# Side-chain edits in a minibinder against a Microcystis chagasin-domain protein

The target is a proteinase inhibitor I42 chagasin domain-containing protein from Microcystis, possibly a single domain of it. Its site spans strands and neighbouring loops that mix charged and aromatic residues.

Target sequence: MSHSFTLQNNGSSTELSMGEVFDVVLAENPTTGYRWILDVSPSQAIVLVSDEFDEFTVSGEGIGTGGQRRFLLRAGYPGAFVITLRCCREWESATPAIKTFTLTGVVS

Starting minibinder, 84 residues: SIEELLRRANEFLAKYGYRIDVERLRLVGPEGVVYAKILPYAVNFYKDGRYATYFSYEEIRDVVEDRDPKLKRYFLSVLKRILQ

Predicted starting complex, target first:
């Protein structure tokens, strides 16, 4: 589905129209300190519309403790792009991400 | 309790001119004011209607109890940044 991406879509590729809105929804446990950090390359290709943290995982992903990060995004500039989300603790700069999500594609 | 933790956090934060105002749902500091939403596991902060960040109560406790100096520096730097 072109409107919502989850961890099951990690490493996938997509094609977007200019102005198309979509989201990436990833599980995140706030008690651990590991957070999803968004990076878009090139930075103008995908516009971050909103970034939300919601506690209490909704049905469809099973019963979850913790919560979800929802990145609402919009295709903003034509061309190839890479979206990368790294699950890490930002204050531990030397520590590698424990998990990574990648979505590649083309805005046309 | 969350209430007691946030009271202790405010004692710590007062040294730096910050306060999490639970009654008015805001973070207040020298640089400005942002909305603070109190959740079961974390406090979410919003600037100009947009989500900025959260800090879990475990992280806040570690700061207040001086258990992690890097986390303390990070915590204070983020509060300053989101209020600017």
């Amino acid at each position: 589905m072109s409107h919502s991406f989850t961890l099951q879509n990690n490493g996938s590729s997509t094609e977007l129209s200019m102005g198309e809105v979509f989201d990436v929804v990833l599980a995140e446990n706030p008690t651990t300190g590991y957070r999803w950090i968004l990076d878009v390359s090139p930075s103008q290709a995908i516009v971050l519309v909103s970034d939300e943290f919601d506690e209490f995982t909704v049905s469809g992903e099973g019963i979850g403790t913790g919560g979800q990060r929802r990145f609402l995004l919009r295709a903003g500039y034509p061309g190839a792009f890479v979206i990368t989300l790294r699950c890490c603790r930002e204050w531990e700069s030397a520590t590698p991400a424990i998990k990574t999500f990648t979505l590649t594609g083309v805005v046309s | 309790s969350i209430e007691e933790l946030l009271r202790r956090a405010n004692e710590f934060l007062a040294k730096y001119g910050y306060r999490i105002d639970v009654e008015r749902l805001r973070l207040v500091g020298p640089e400005g004011v942002v909305y603070a939403k109190i959740l079961p596991y974390a406090v979410n902060f919003y600037k100009d209607g947009r989500y900025a960040t959260y800090f879990s109560y475990e992280e806040i406790r570690d700061v207040v109890e001086d258990r992690d100096p890097k986390l303390k520096r990070y915590f204070l730097s983020v509060l300053k940044r989101i209020l600017q």

All structures and outcomes here are computed, and none has been confirmed by experiment. Each variant is compared with the parent sequence, meaning the best design so far. Residues belong to the binder unless marked as the target's.

## A36V and D68N

A36, in strand 3, has no steady target contact, while loop residue D68 sits near the like-charged target E92. The paired substitution is predicted to reduce affinity and is dropped. No reliable bound arrangement emerges, so contacts cannot show which edit is responsible.

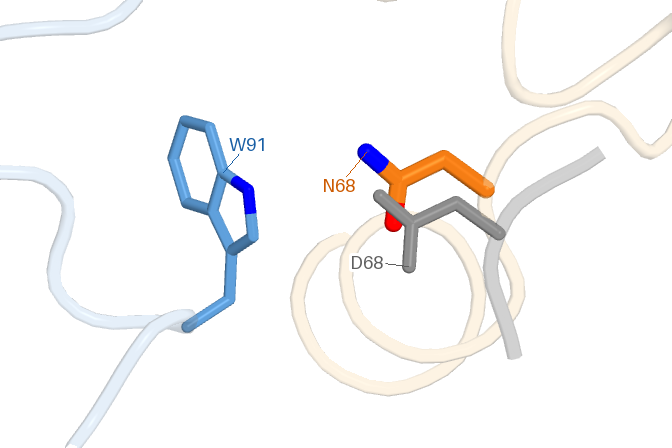
D68N near target W91, with the old side chain gray, the new one orange and the target blue. Each close-up shows one of several predicted models, with close polar atoms joined by dashes; the discussion ignores those that don't recur across predictions.

## N44F and Y51H

N44, in strand 4, hydrogen-bonds to the backbone of target F53, and Y51, in strand 5, lies against target D51, E52 and F53. In the computational screen, these edits strengthen binding greatly, and the variant becomes the parent sequence.

F44 now rests on target F53, while H51 contacts target D51 and E52, with a backbone hydrogen bond to the latter. Aromatic packing plausibly outweighs the loss of other contacts with target E52 and E55, though neither edit is tested alone.

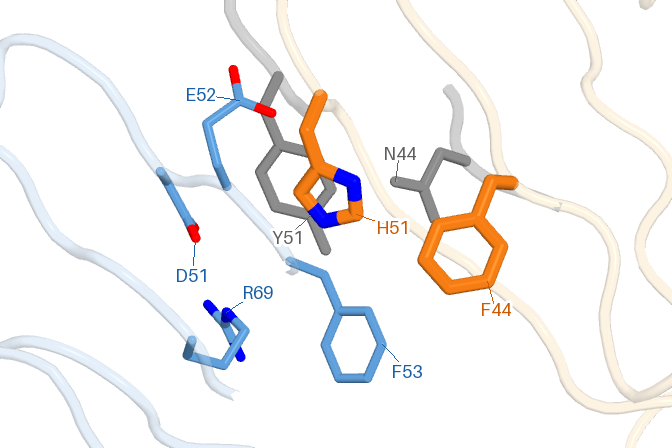
Y51H and N44F with target D51, E52, F53 and R69.

## Y35S and V43I

Neither Y35, in strand 3, nor V43, in strand 4, touches the target consistently. Together the edits make a tighter predicted binder, and both join the parent sequence. The new residues also stay off the interface, but Y54 gains contact with target F53, which may reflect a subtle adjustment of the binder's sheet.

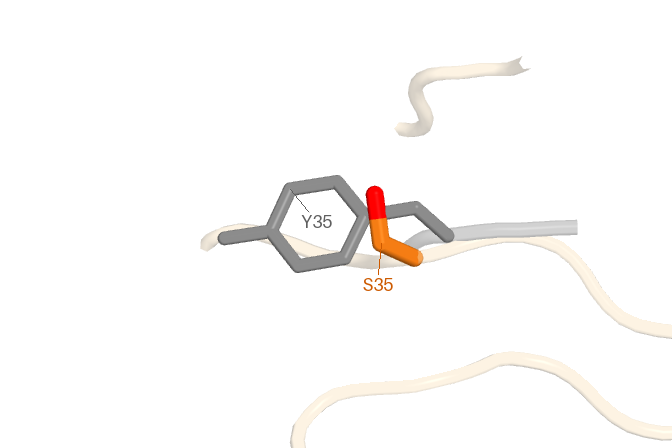
Y35S, with no target residue close enough to draw.

## Y54F

Y54, in strand 5, sits among target E28, P30, R35 and F53, hydrogen-bonding to E28 and, through its backbone, to R35. With Y54F, the computed verdict is impaired binding, so tyrosine stays. Phenylalanine keeps the contacts with target P30 and R35 but loses E28 and F53. The hydroxyl probably both engages the carboxylate and positions the ring.

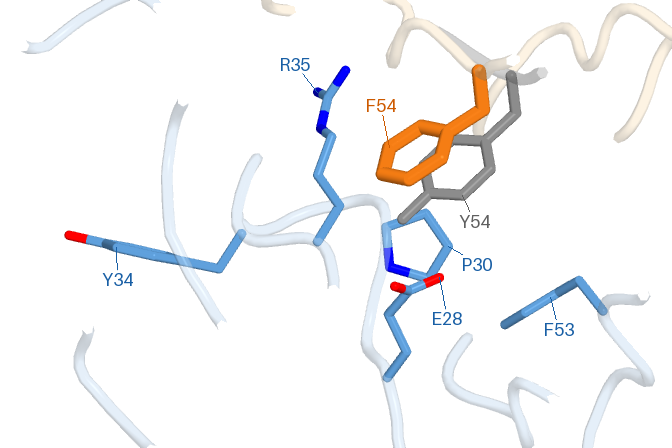
Y54F with target E28, P30, Y34, R35 and F53.

## Y74L

Y74, in helix 3, hydrogen-bonds to target E90 and packs against both it and target W91. Y74L sharply weakens the modelled interaction and is discarded. The binder can no longer be placed with confidence, suggesting that a branched aliphatic side chain cannot replace this ring.

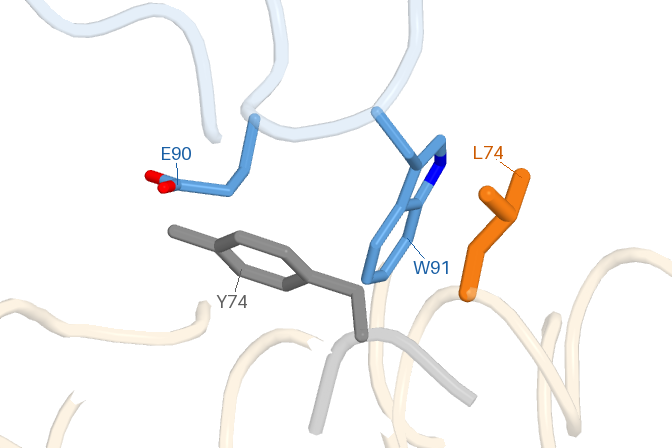
Y74L with target E90 and W91.

## R50N and Y54T

In strand 5, R50 grazes target V49, S50 and E52, while Y54 bridges target E28, P30, R35 and F53. Per the model, binding moves steeply downward, and the parent sequence stands.

N50 has no steady contact, and T54 keeps only target P30 and the backbone bond to target R35. Threonine is probably too short to fill the ring's space, although R50N may share the blame.

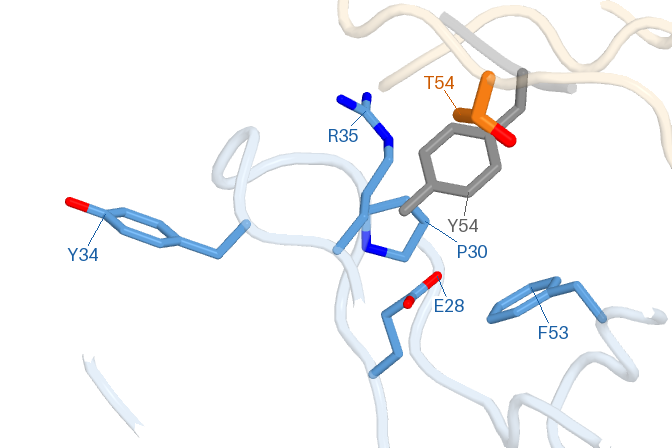
Y54T with target E28, P30, Y34, R35 and F53.

## Y41I

Loop residue Y41 touches target P30, T31 and E55, hydrogen-bonding to the last. The Y41I substitution reduces predicted affinity and is not kept. Isoleucine reaches target P30, F53 and E55 but cannot make the hydrogen bond, and Y54 loses target F53. Nonpolar contact alone seems insufficient here.

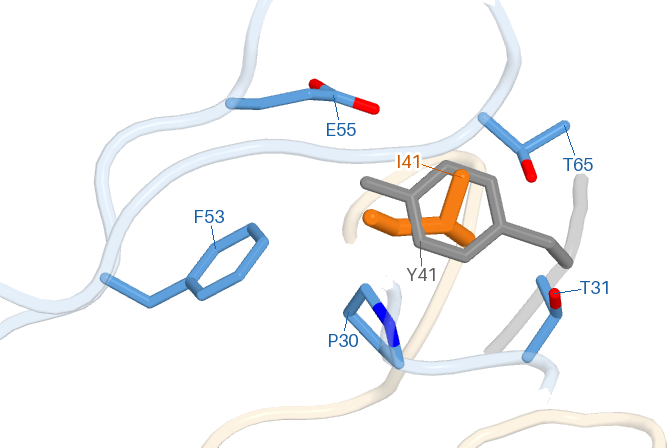
Y41I with target P30, T31, F53, E55 and T65.

## S56Q

S56, in strand 5, only brushes target P30, T31 and R35. The screen predicts that S56Q weakens binding greatly, so serine remains. Glutamine meets target T31, while Y54 loses target F53 and K70 loses target W91. The longer side chain may wedge the two surfaces apart.

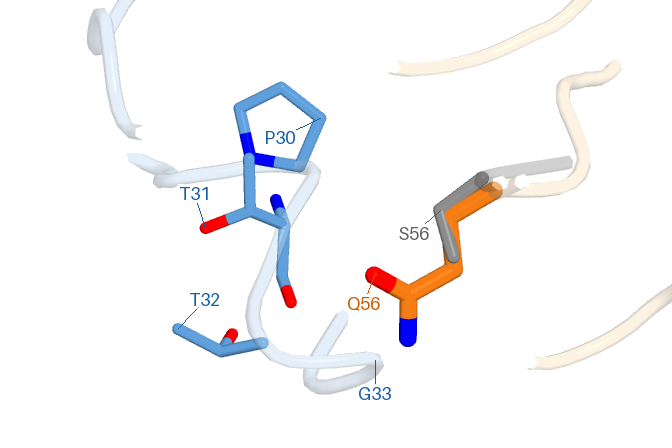
S56Q with target P30, T31, T32 and G33.

## H51Y and D68L

H51 lies over target D51, E52 and F53, with a backbone bond to E52, and D68 is close to target E92. The edited binder is expected to be neither tighter nor looser, leaving the parent sequence in place.

Tyrosine reproduces the histidine's contacts, and leucine removes the charge pairing without finding a partner. This hints that N44F drove the earlier gain and that repulsion at position 68 costs little, though opposing effects could cancel.

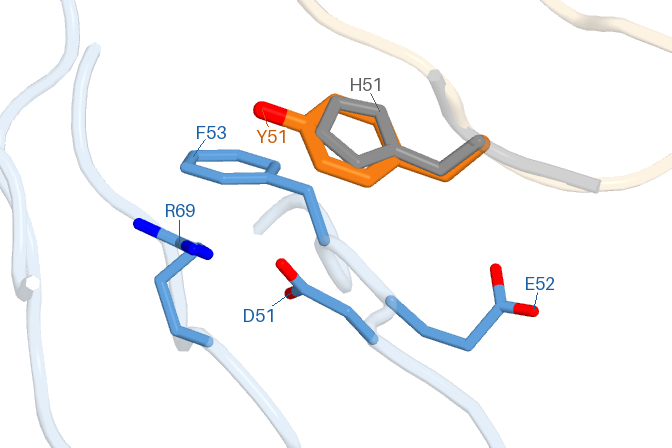
H51Y with target D51, E52, F53 and R69.

## H51W

H51 again starts against the target's D51, E52 and F53 strand. If H51W is introduced, the predicted verdict is improvement, and the edit enters the parent sequence.

Tryptophan covers the same residues and extends to target R69. Salt bridges also appear from K37 to target E55 and from R50 to target E52. The broader indole probably spans this surface better than a single ring.

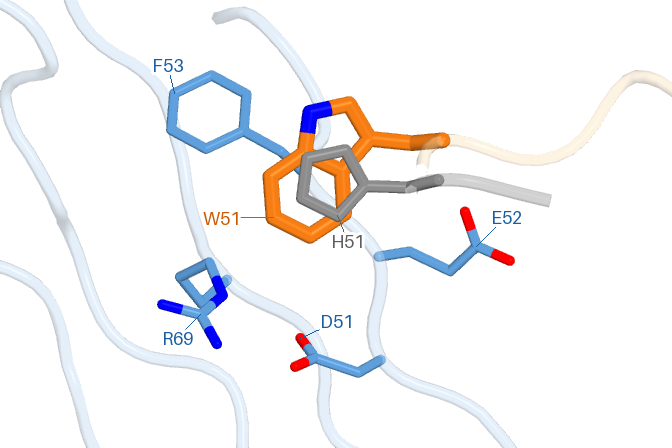
H51W with target D51, E52, F53 and R69.

## D68L and Y74A

D68 neighbours target E92, and Y74 leans on target E90 and W91. These edits severely weaken the predicted interaction, and neither is retained. L68 makes no steady contact, and A74 touches only target W91. New contacts from F55 to target W91 and D62 to target R89 do not compensate. The missing ring is the likelier cause, given Y74L.

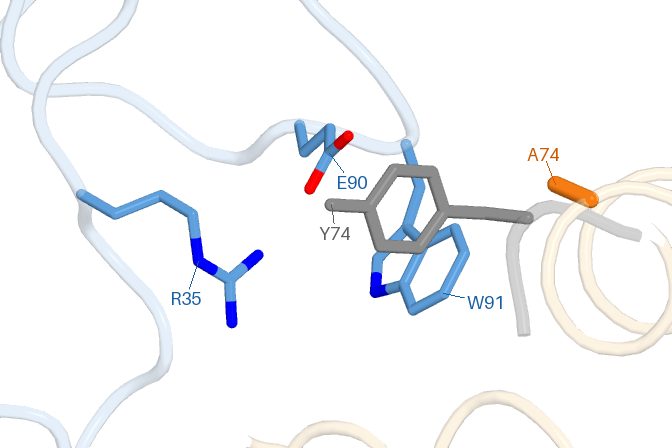
Y74A with target R35, E90 and W91.

## F55Q

F55, in strand 5, makes only glancing contact with target R35. Modelled binding moves downward after F55Q, so phenylalanine stays. Glutamine touches that arginine just as lightly, and although K70 loses target W91, the contacts offer no clear explanation. The ring may support the binder's own fold.

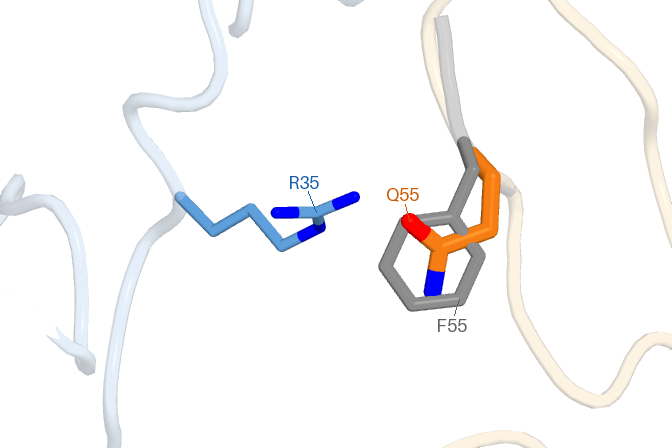
F55Q with target R35.

## L71F

L71, in helix 3, rests against target W91. The L71F substitution is roughly neutral for predicted affinity and is not adopted. Phenylalanine meets the same tryptophan while K70 loses it, so the extra bulk may simply trade one contact for another.

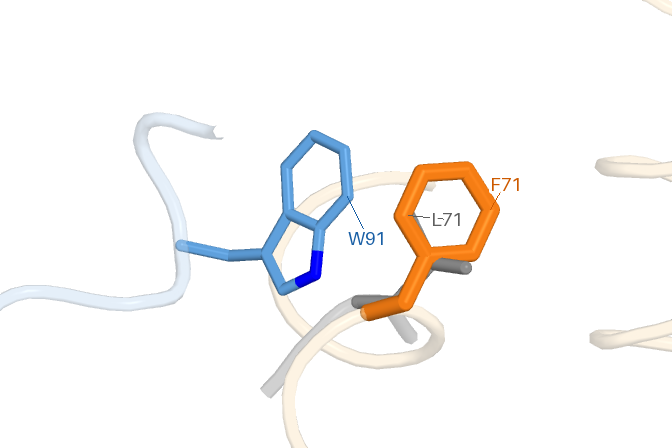
L71F with target W91.

## Y74N

The ring of Y74 lies along target E90 and W91. In the screen, Y74N is predicted to weaken binding greatly, and the parent sequence holds. Asparagine touches target W91 and hydrogen-bonds to its backbone but gives up target E90. One new polar bond apparently cannot replace a broad aromatic surface.

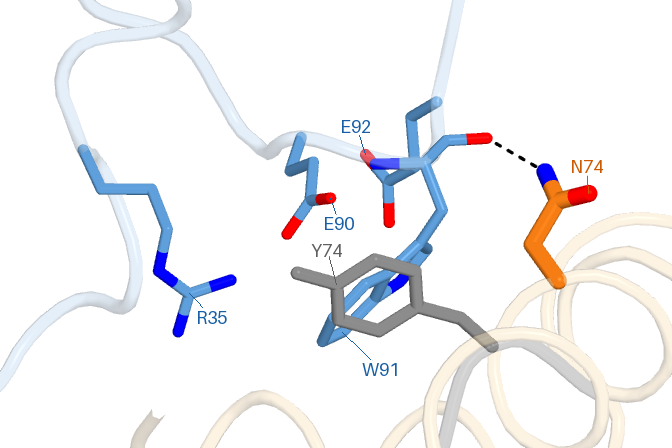
Y74N with target R35, E90, W91 and E92.

## D68Q and Y74S

D68 and Y74 face one target loop, the first near its E92 and the second on its E90 and W91. The pair makes a far looser binder in the model and is set aside. Q68 finds no steady partner, and S74 retains only target W91. As with alanine and asparagine, the short side chain probably leaves too much of that loop uncovered.

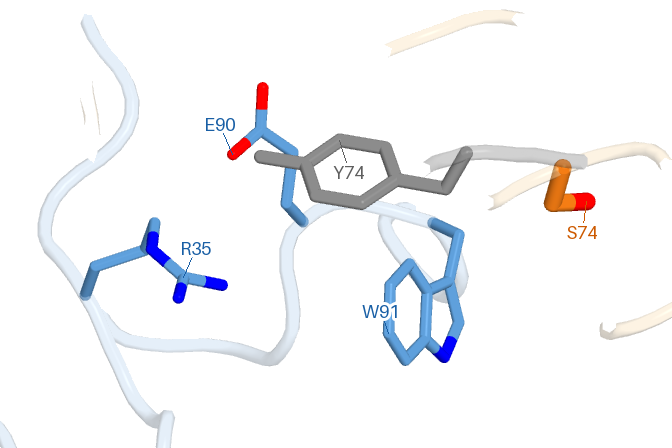
Y74S with target R35, E90 and W91.

## E59I and K70M

E59, in helix 2, forms a salt bridge with target R35, and K70, in helix 3, lies on target W91. With both edits, the computed verdict is impairment, and neither carries forward.

I59 contacts target G33 and W91 instead of the arginine, while M70 scarcely reaches the tryptophan. Losing the salt bridge, the lysine's contact with the indole, or both could explain the drop.

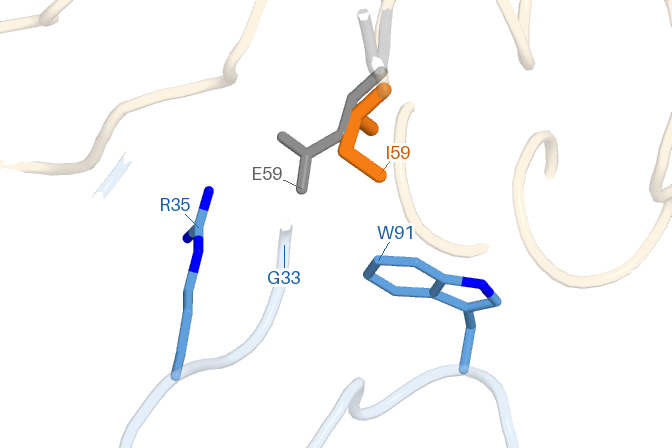
E59I with target G33, R35 and W91.

## Y41S and D68P

Y41 covers target P30 and T31 and hydrogen-bonds to target E55, while D68 sits by target E92. These loop edits weaken the predicted interaction and are dropped. S41 touches only target G64, and P68 skims target W91. The loss of tyrosine's reach fits the Y41I result, though proline may also distort its own loop.

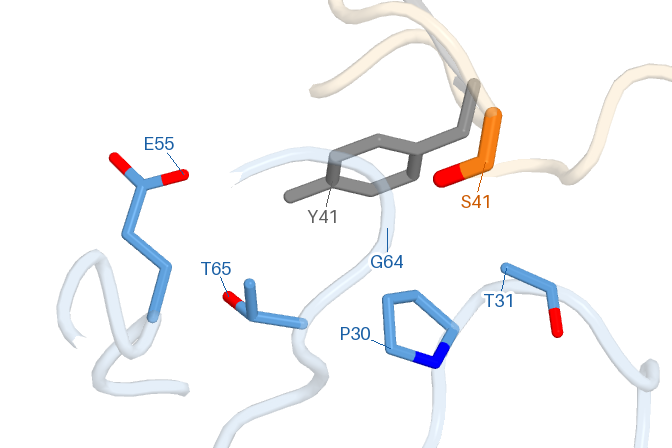
Y41S with target P30, T31, E55, G64 and T65.

## K70Y and L71R

K70 and L71 both press on target W91 from helix 3. Per the model, binding moves far downward, and the parent sequence is kept. Both replacements still touch that tryptophan, so contacts alone do not explain the fall. Arginine may put charge where leucine or phenylalanine suits, or tyrosine may crowd the target loop.

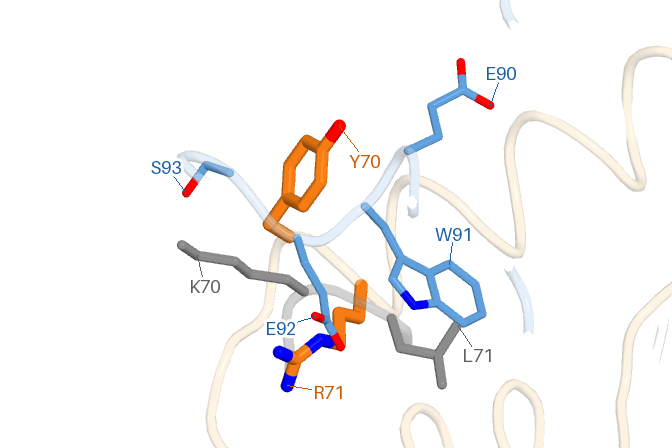
K70Y and L71R with target E90, W91, E92 and S93.

## The resulting design: Y35S, V43I, N44F and Y51W

The best design carries these four edits, with position 51 reaching tryptophan by way of histidine. Its predicted binding is far better than the start's, and its interface is modelled with confidence.

Final sequence: SIEELLRRANEFLAKYGYRIDVERLRLVGPEGVVSAKILPYAIFFYKDGRWATYFSYEEIRDVVEDRDPKLKRYFLSVLKRILQ

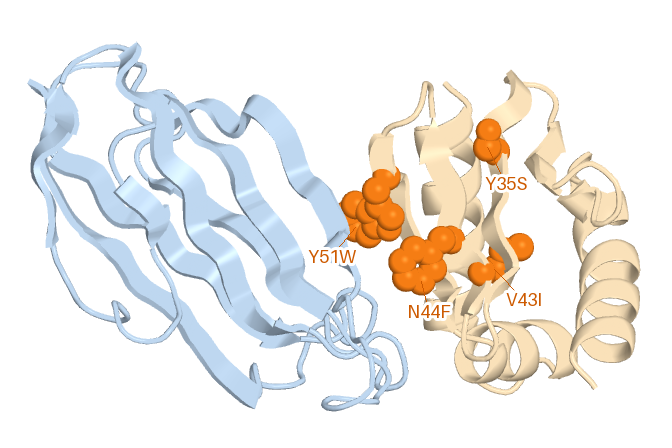
The final complex, with the target pale blue, the binder pale orange and side chains that differ from the start as orange spheres.

## What the target wants from a binder

The predictions favor aromatic side chains across two patches. On the target's strands and adjacent loop, they favor F44 against target F53, W51 reaching target R69, and tyrosines at 54 and 41 that combine packing with hydrogen bonds to target E28 and E55. Around target W91, they favor Y74, supported by K70 and a hydrophobic residue at 71. K37, R50 and E59 supply charges complementary to target E55, E52 and R35, respectively.

The predictions disfavor smaller, nonaromatic residues at 41, 54 and 74, and even the removal of the hydroxyl at 54. Lightly contacting positions matter too: position 56 is best kept small and position 55 hydrophobic. Removing the charge at 68 brings no evident gain, although it is only ever tried alongside another edit.